The surface of LpqH, a mycobacterial lipoprotein, poses a mixed chemical problem for an antibody. Greasy side chains lie among charged and polar ones across its strands and loops, so a binder has to cover the former without leaving the latter deprived of both water and a partner. Here, a script made substitutions in an antibody Fv, and each design was compared with the incumbent, the best one up to that point. Every structure was computed, and every verdict on binding was inferred from those models rather than measured.

The target sequence: MPPGTAQVTINDHALPETHAVKCVPMGSLTAVTTGDSAVGTNAFVSNESALTAKSVNISNLGGFTGSFADGLQGAAGVTLQGYTYTIRGRAEGFDTDNASLRAVGTFTIKVAC

The starting Fv: VH: QVQLVQSGAEVKKPGSSVKVSCKASGGSLSNNELSWVRQAPGQGLEWMGWIYSNLDATNYAQKFQGRVIITADESSNTAYMELNSLKSEDTAVYYCAKLDITIVQTGNKFGLEVKIIWGQGTMVTVSS VL: DIVLTQTPLSLPVSLGDQASISCRSSQSLLDKYGDNNLHWYLQKPGQSPKLLIYKASNRASGVPDRFSGSGSGTDFTLKISRVEAEDLGVYFCSQQSVGYPQTFGAGTKLELK

Computed backbone of the complex, before any changes:
């Protein structure tokens, strides 16, 4: 993938490619952001030992809002190939058009830093 | 790290309303759900509803639908729970609770701390 | 709604005893991802609840290994291998299943004989 691009898939529905990408290293953590706080994703990955996903927040993408948080809810894995992260898993939250019920959203976030 | 500080105890008459506040400090109220849960004396916990303040999205337990209003004020970093048409059965401690994800620094290492943060609780007594 | 039934409601112990608390669900909490969406909280006197165990068997951060959770489907158990004074209080199970509101058990009071 070209640097500074991302492809997000929510519940097996691929969303349009985006260039709203920010990757911020903080020691062993890297913050990986697509879109913005209203419509987008925010993820923290760690390379302190093995490369691991620590959190993923999804805001109103593919009709889903929710989070994975290591040590509480959801599940995710991450791989790095070149400068491209692939963060894949499931988050817990709600469907945007039916916020009254708890939902699970699957995600794949590919981000070329 | 986020802390949730709730408003003080209230004594109310049946038929009136109460509005309990939950102020976040050390972090943002938004980004994850904030729930309201109550505990009647000698009873278990009862979920009332939640809010995602950055999406202005709320969800209420069916038992409280029509009597509860959950809101947030981003400028004051404060969530509110209003319960109307109070009855003696509404006497309880009311808690706010939030999923919190914060970056922590231990020496030269950066980590991520995930926990559920609870407010200290607000006693609401409904008596004639 | 999903009903959680805890037994016993009161559990008198001596310090150093093993303690065992049961939580039974009115329907299976095992989801299609293999997770049991059952959690355990401790509420000490005058305090708000704190998470001990998430997803039936995983200790939350900072929780001593004398606490263990087990079970699947509808029957779950919290065990304390050696009760210490700071373990006294009320233990609640809770569930957060897809498509249902969160519910809690009535609680088990762990108290000195």
């Amino acid at each position: 993938m070209p640097p500074g691009t991302a492809q997000v898939t929510i519940n097996d529905h691929a969303l349009p490619e985006t260039h709203a990408v920010k990757c911020v290293p903080m020691g062993s953590l890297t913050a990986v952001t697509t879109g913005d706080s209203a419509v987008g994703t925010n993820a923290f990955v760690s390379n302190e030992s093995a490369l691991t996903a620590k959190s993923v927040n999804i805001s109103n993408l593919g009709g889903f809002t929710g989070s994975f948080a290591d040590g509480l809810q959801g599940a995710a894995g991450v791989t790095l190939q070149g400068y491209t992260y692939t963060i894949r898993g499931r988050a817990e939250g709600f469907d945007t058009d039916n916020a009254s019920l708890r939902a699970v959203g699957t995600f794949t976030i590919k981000v070329a830093c | 790290q986020v802390q949730l500080v709730q408003s003080g105890a209230e004594v109310k008459k049946p038929g009136s309303s109460v509005k309990v506040s939950c102020k976040a400090s050390g972090g943002s109220l938004s980004n994850n759900e904030l729930s309201w849960v109550r505990q009647a004396p000698g009873q278990g916990l009862e979920w009332m509803g939640w809010i995602y303040s950055n999406l202005d999205a709320t969800n209420y337990a069916q038992k409280f639908q029509g009597r509860v209003i959950i809101t947030a004020d981003e400028s004051s970093n404060t969530a509110y729970m209003e319960l109307n048409s109070l009855k003696s059965e509404d006497t309880a401690v009311y808690y706010c609770a939030k999923l919190d994800i914060t970056i922590v620094q231990t020496g030269n290492k950066f980590g991520l701390e995930v926990k559920i943060i609870w407010g200290q609780g607000t006693m609401v007594t409904v008596s004639s | 709604d999903i009903v959680l039934t805890q037994t016993p409601l009161s559990l008198p112990v001596s310090l150093g005893d093993q303690a065992s608390i049961s939580c039974r669900s009115s329907q299976s909490l095992l989801d299609k991802y293999g997770d049991n969406n059952l959690h355990w909280y401790l509420q000490k006197p005058g305090q708000s609840p704190k998470l001990l165990i998430y997803k039936a068997s995983n200790r939350a951060s900072g929780v001593p290994d004398r606490f263990s959770g087990s079970g699947s489907g509808t029957d779950f158990t919290l065990k304390i291998s050696r009760v210490e004074a700071e373990d006294l209080g009320v233990y609640f199970c809770s569930q957060q299943s897809v498509g249902y509101p969160q519910t809690f058990g009535a609680g088990t009071k762990l108290e000195l004989k």

HC and LC mark the antibody's heavy and light chains, and residues with no chain label belong to the target. Numbering runs sequentially along each chain.

The first design changed HC Tyr52 to His and LC Tyr54 to Arg, and was predicted to bind worse. In CDR-H2, histidine kept the tyrosine's contact with Thr65 but lost Phe94. The arginine, in the LC framework, gave up Gly71 while gaining a salt bridge to Glu92 and a hydrogen bond to the Leu72 backbone. The new polar bonds apparently did not repay the lost packing.

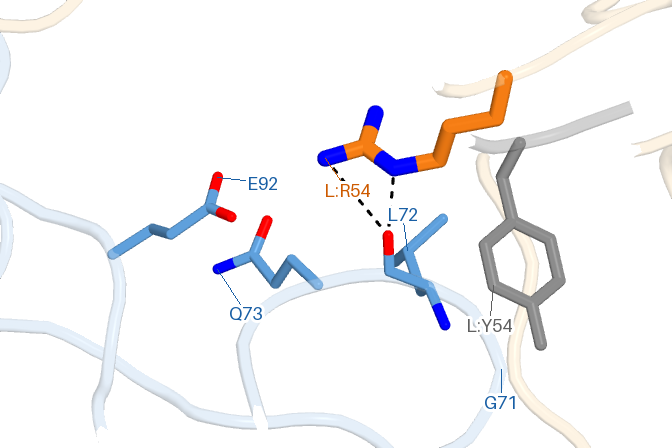
LC Tyr54 to Arg near Gly71, Leu72 and Glu92, with the old side chain in gray, the new one in orange and target residues in blue. Throughout, dashed lines are the polar contacts of just the one model drawn; the text goes by what most predictions agree on, which may be fewer bonds.

Changing HC Glu33 to Pro, HC Leu55 to Asn and LC Tyr33 to Phe left predicted binding about the same. Proline removed a CDR-H1 salt bridge to Arg102. Asparagine traded Asn60 and Thr65 for a hydrogen bond to the Ala38 backbone, HC Tyr52 gained one to Ser59, and phenylalanine preserved CDR-L1's contacts with Arg90 and Val104. Gains and losses may have cancelled.

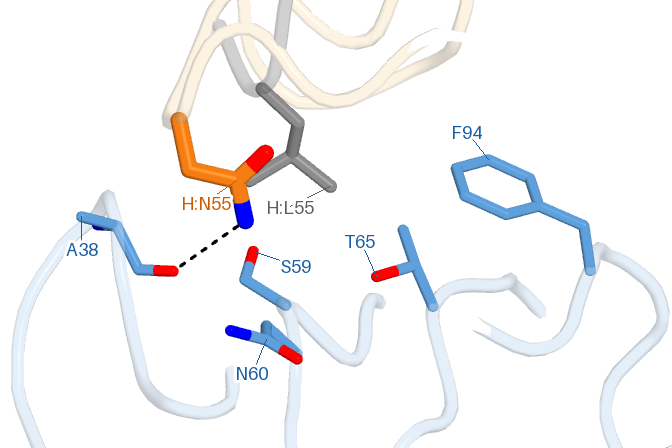
HC Leu55 to Asn, with Ala38, Asn60 and Thr65.

HC Ile101 to Thr, LC Tyr33 to His and LC Asn37 to Trp together came out far behind in the prediction. Threonine lost the isoleucine's faint CDR-H3 contacts with Ser55, Asn57 and Ala69. Histidine held Arg90 but no longer reached Val104, and the bulky tryptophan lay against Glu92, which asparagine had only grazed. Either lost hydrophobic contact or crowding of that charge could have been responsible.

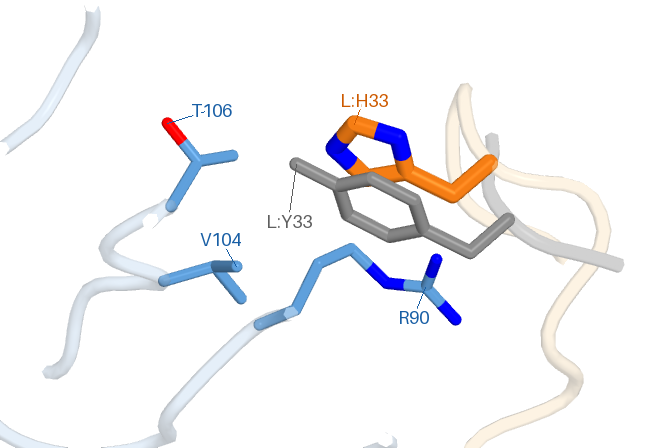
LC Tyr33 to His beside Arg90, Val104 and Thr106.

A design with HC Asn54 to Gly, HC Leu55 to Tyr and HC Ile116 to Val was a much poorer predicted binder. Glycine dropped marginal contacts with Ser37 and Ser59. Where leucine had rested on Asn60 and Thr65, tyrosine merely brushed Ala38 and Ser59. Valine still met Leu72, so the visible damage was in CDR-H2, though no substitution was isolated.

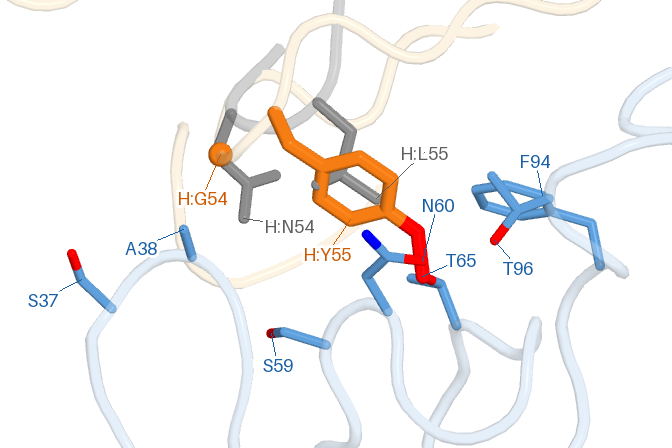
HC Leu55 to Tyr and HC Asn54 to Gly near Ser37, Ala38, Ser59, Asn60 and Thr65.

Pairing HC Tyr52 to Arg with HC Leu112 to Gly also made predicted binding far worse. Arginine retained Thr65 and Phe94, but glycine removed the CDR-H3 side chain that had covered Phe44 and Lys54, plausibly leaving a gap and a looser loop. LC Val98 also lost Ala103 and Val104.

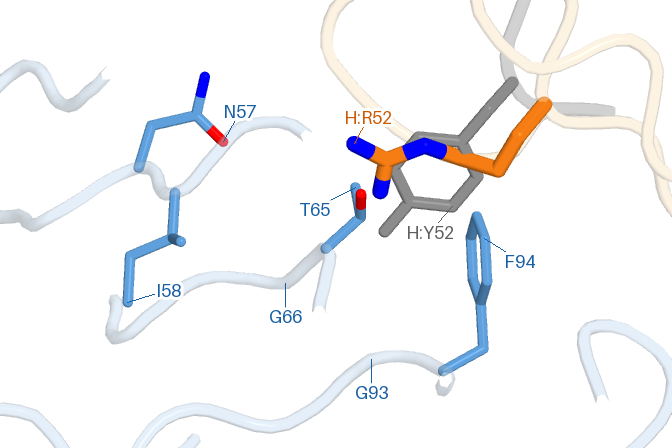
HC Tyr52 to Arg, with Thr65 and Phe94.

With HC Tyr52 to Glu, HC Phe110 to Tyr and HC Ile116 to Arg, the Fv fell behind in the prediction. Glutamate scarcely reached Thr65 and Phe94, and arginine exchanged hydrophobic contact with Leu72 for a hydrogen bond to Gln73. The new tyrosine kept Met26 and Gly27 but not Leu29, and the salt bridge from HC Lys109 to Glu48 disappeared. Packing had thinned in several places at once.

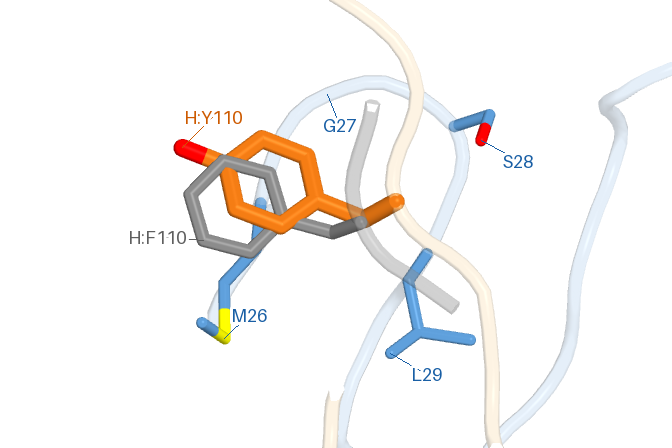
HC Phe110 to Tyr alongside Met26, Gly27, Ser28 and Leu29.

HC Asn59 to His made no appreciable difference to the prediction. Both CDR-H2 side chains sat against Ala99 and Ser100 and hydrogen-bonded to the Ser100 backbone. Histidine added a bond to the Ala99 backbone without evident benefit.

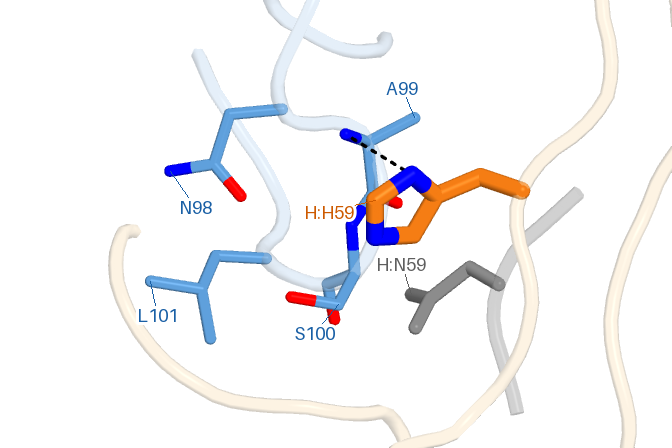
HC Asn59 to His beside Ala99 and Ser100.

On its own, HC Phe110 to Tyr came out level with the incumbent. The ring still covered Met26, Gly27 and Leu29, and its backbone still bonded to Ser28, although LC Val98 lost Ala103 and Val104. This suggested that the earlier design containing this tyrosine had suffered from its other substitutions, or from the combination.

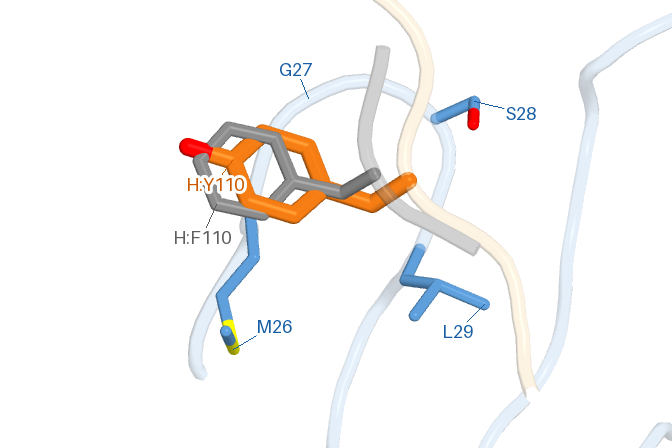
HC Phe110 to Tyr against the stretch from Met26 to Leu29.

LC Tyr54 to Ile was predicted to bind about equally well. Isoleucine lost Gly71 but stayed against Leu72, so an aromatic ring seemed dispensable here.

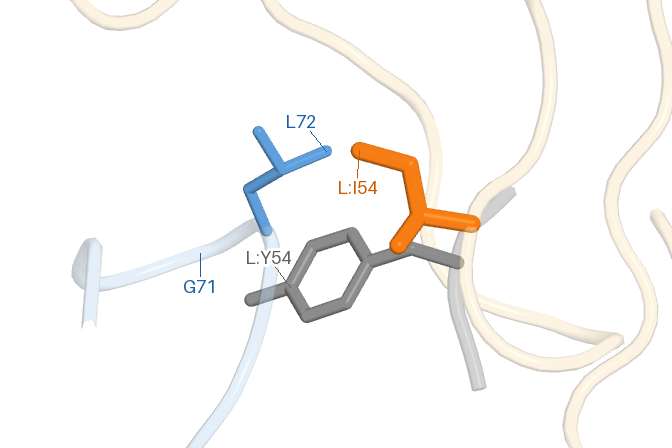
LC Tyr54 to Ile, with Gly71 and Leu72.

HC Lys109 to Arg with HC Phe110 to Leu gave another predicted tie, leaving the starting Fv as the incumbent. Arginine maintained the salt bridge to Glu48, while leucine lost Gly27 but kept Met26, Leu29 and the backbone bond to Ser28. Each substitution had conserved the local chemistry, positive charge in one case and hydrophobic bulk in the other.

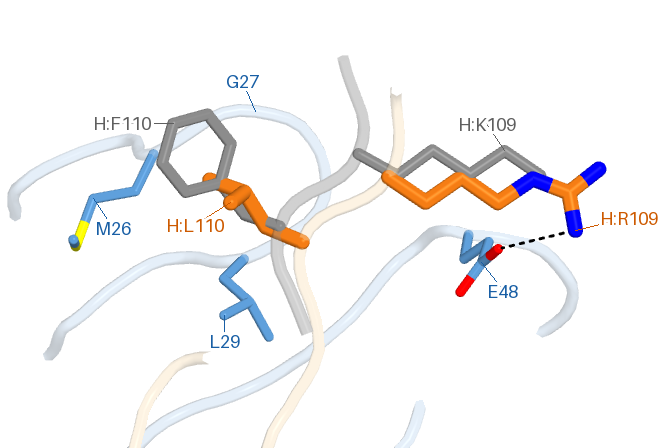
HC Phe110 to Leu and HC Lys109 to Arg near Met26, Leu29 and Glu48.

HC Ala57 to Lys, LC Tyr33 to Phe and LC Gln96 to Thr together came out ahead in the prediction, and all were carried forward. Alanine had contacted Phe94, whereas the longer lysine also reached Thr96 and hydrogen-bonded to its backbone. Phenylalanine added Thr106 to its contacts with Arg90 and Val104. In CDR-L3, threonine skimmed Arg102 as glutamine had. The lysine's reach was a plausible contributor, but the credit could not be divided.

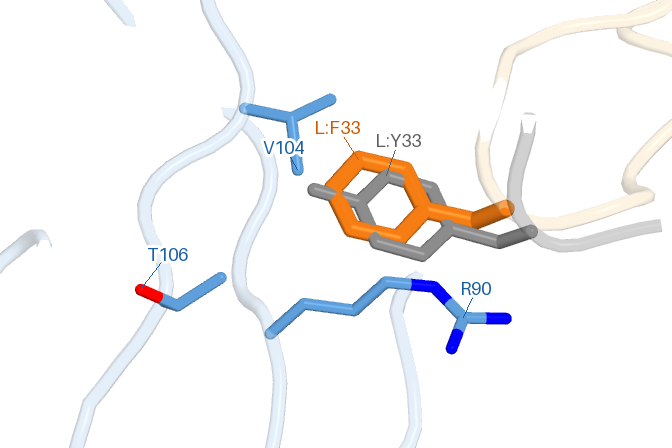
LC Tyr33 to Phe beside Arg90, Val104 and Thr106.

Adding HC Tyr52 to His, HC Thr58 to Ile and HC Leu112 to Glu produced a far poorer predicted binder than the new incumbent. Histidine lost Phe94 and only grazed Ser59 and Thr65, and isoleucine lost a slight contact with Ala99. Glutamate kept Phe44 and Lys54 and bonded to Ser55, but it lost Leu29 and put a charge against a hydrophobic ring, probably at a cost. Elsewhere, HC Asn32 let go of Ser67, HC Ile101 of Ser55 and HC Phe110 of Leu29.

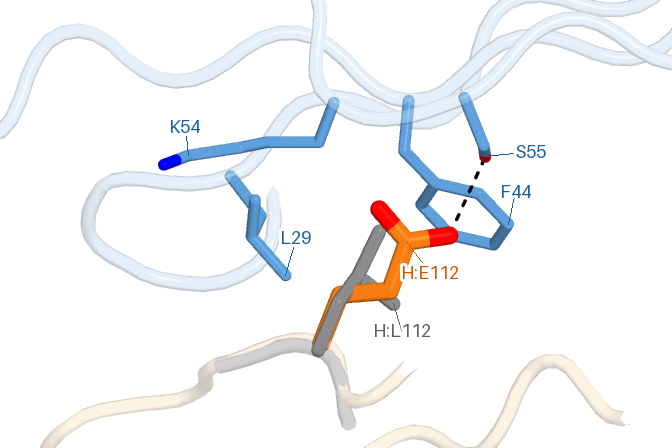
HC Leu112 to Glu among Leu29, Phe44, Lys54 and Ser55.

LC Gly99 to Arg was predicted to bind better and became the incumbent. Glycine's backbone had hydrogen-bonded to that of Arg102, yet the arginine made no stable target contact in this model. LC Tyr100 instead settled against Ser100 and Arg102, while LC Val98 lost Ala103. The benefit may therefore have come indirectly, through a rearrangement of CDR-L3.

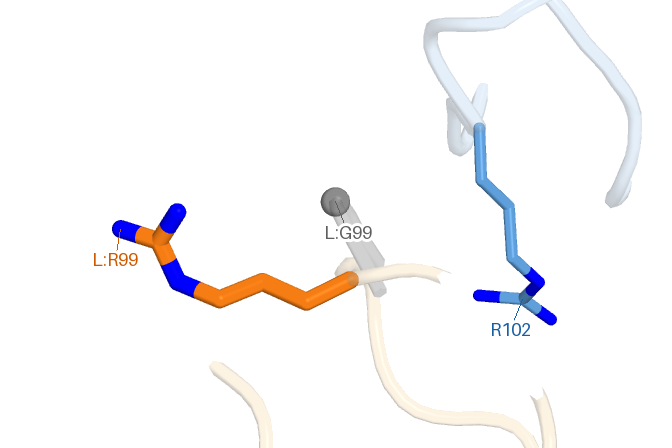
LC Gly99 to Arg, with the target's Arg102.

HC Ile103 to Val with LC Thr96 to Asp gave a better predicted binder, and both substitutions were kept. Valine preserved the contacts with Met26 and Phe44. The threonine had by now acquired a backbone hydrogen bond to Arg102, and aspartate retained it while adding packing and a salt bridge. That charge pairing was the likeliest explanation, though it was not tested alone. The gain came despite the aspartate's proximity to the negative Glu92, and despite HC Leu55 losing Thr65, HC Lys57 losing Phe94 and HC Asn59 losing its packing with Ser100. HC Asn32 also picked up a hydrogen bond to Asn57.

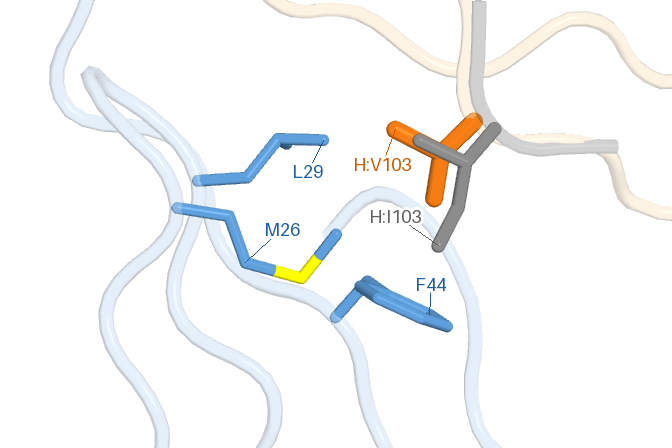
HC Ile103 to Val near Met26, Leu29 and Phe44.

Predicted binding held steady with HC Leu112 to Val, and the incumbent stayed. Valine kept Phe44 and Lys54 and added Leu29, while HC Ile101 gained Ala69. A smaller hydrophobic side chain seemed sufficient.

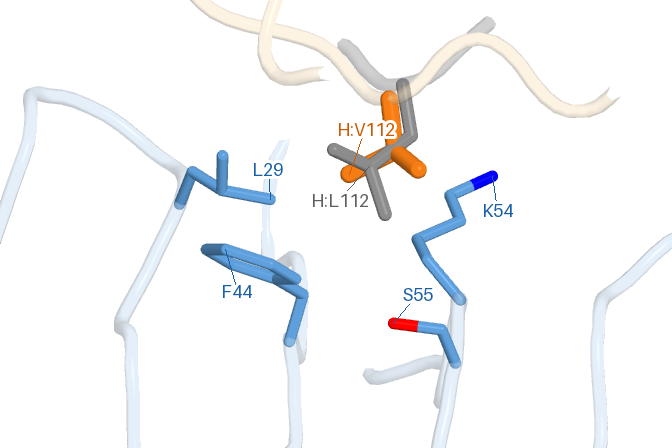
HC Leu112 to Val among Leu29, Phe44, Lys54 and Ser55.

HC Phe110 to Tyr, now on the updated incumbent, again came out even in the prediction and was not retained. Either ring lay against Met26 and Leu29, and the hydroxyl found no new target partner.

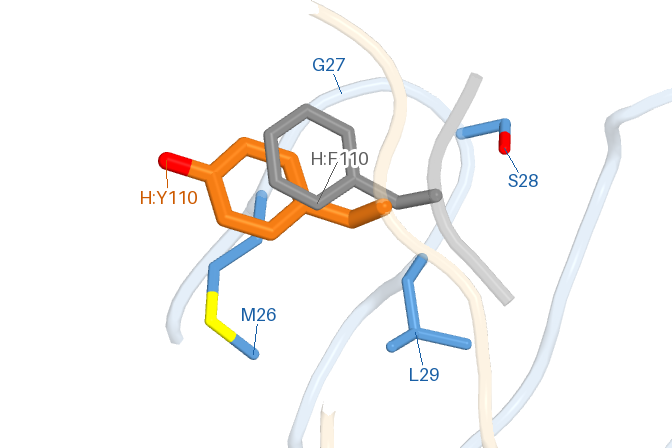
HC Phe110 to Tyr, with Met26, Gly27, Ser28 and Leu29.

The best design overall carried HC Ala57 to Lys, HC Ile103 to Val, LC Tyr33 to Phe, LC Gln96 to Asp and LC Gly99 to Arg. It was predicted to bind far better than the starting Fv, with a confidently modelled interface in which LC Arg99 now contacted Leu101.

Its sequence: VH: QVQLVQSGAEVKKPGSSVKVSCKASGGSLSNNELSWVRQAPGQGLEWMGWIYSNLDKTNYAQKFQGRVIITADESSNTAYMELNSLKSEDTAVYYCAKLDITVVQTGNKFGLEVKIIWGQGTMVTVSS VL: DIVLTQTPLSLPVSLGDQASISCRSSQSLLDKFGDNNLHWYLQKPGQSPKLLIYKASNRASGVPDRFSGSGSGTDFTLKISRVEAEDLGVYFCSQDSVRYPQTFGAGTKLELK

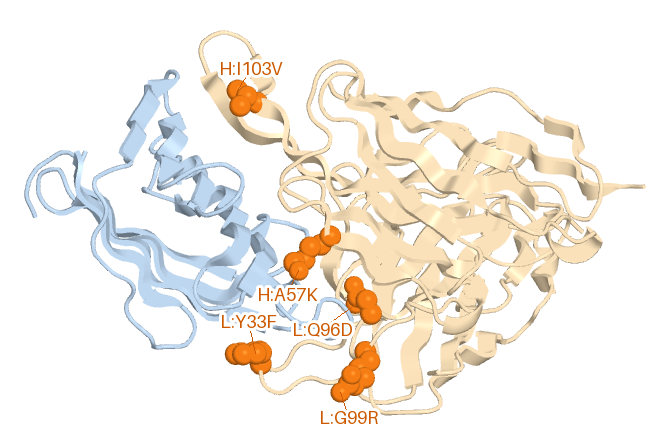
The whole final complex, with the target in pale blue, the Fv in pale orange and the side chains that differ from the start as orange spheres.

Taken together, the predictions favored a hydrophobic CDR-H3 face, with HC positions 103, 110 and 112 covering Met26, Leu29 and Phe44, and HC Leu99, HC Val114 and HC Ile116 gathered around Leu72. Exact shape was partly negotiable, since valine served at HC 103 and HC 112, and tyrosine or leucine at HC 110. They also favored tyrosine at HC 52 against Thr65 and Phe94, and phenylalanine or tyrosine at LC 33 against Arg90 and Val104.

Around these patches, the preferred design matched charges: HC Lys109 with Glu48, LC Asp35 with Arg90, LC Lys55 with Glu92 and LC Asp96 with Arg102. HC Lys57 reached the Thr96 backbone, and arginine at LC 99 was the only substitution shown to improve predicted binding by itself.

The changes to avoid were less certain, because each arrived with others. Still, every design that replaced HC Tyr52 or HC Ile116 fell behind, as did those with glycine or glutamate at HC 112 or histidine at LC 33. On this target, the predictions favored adding polar partners while keeping the main hydrophobic patches covered.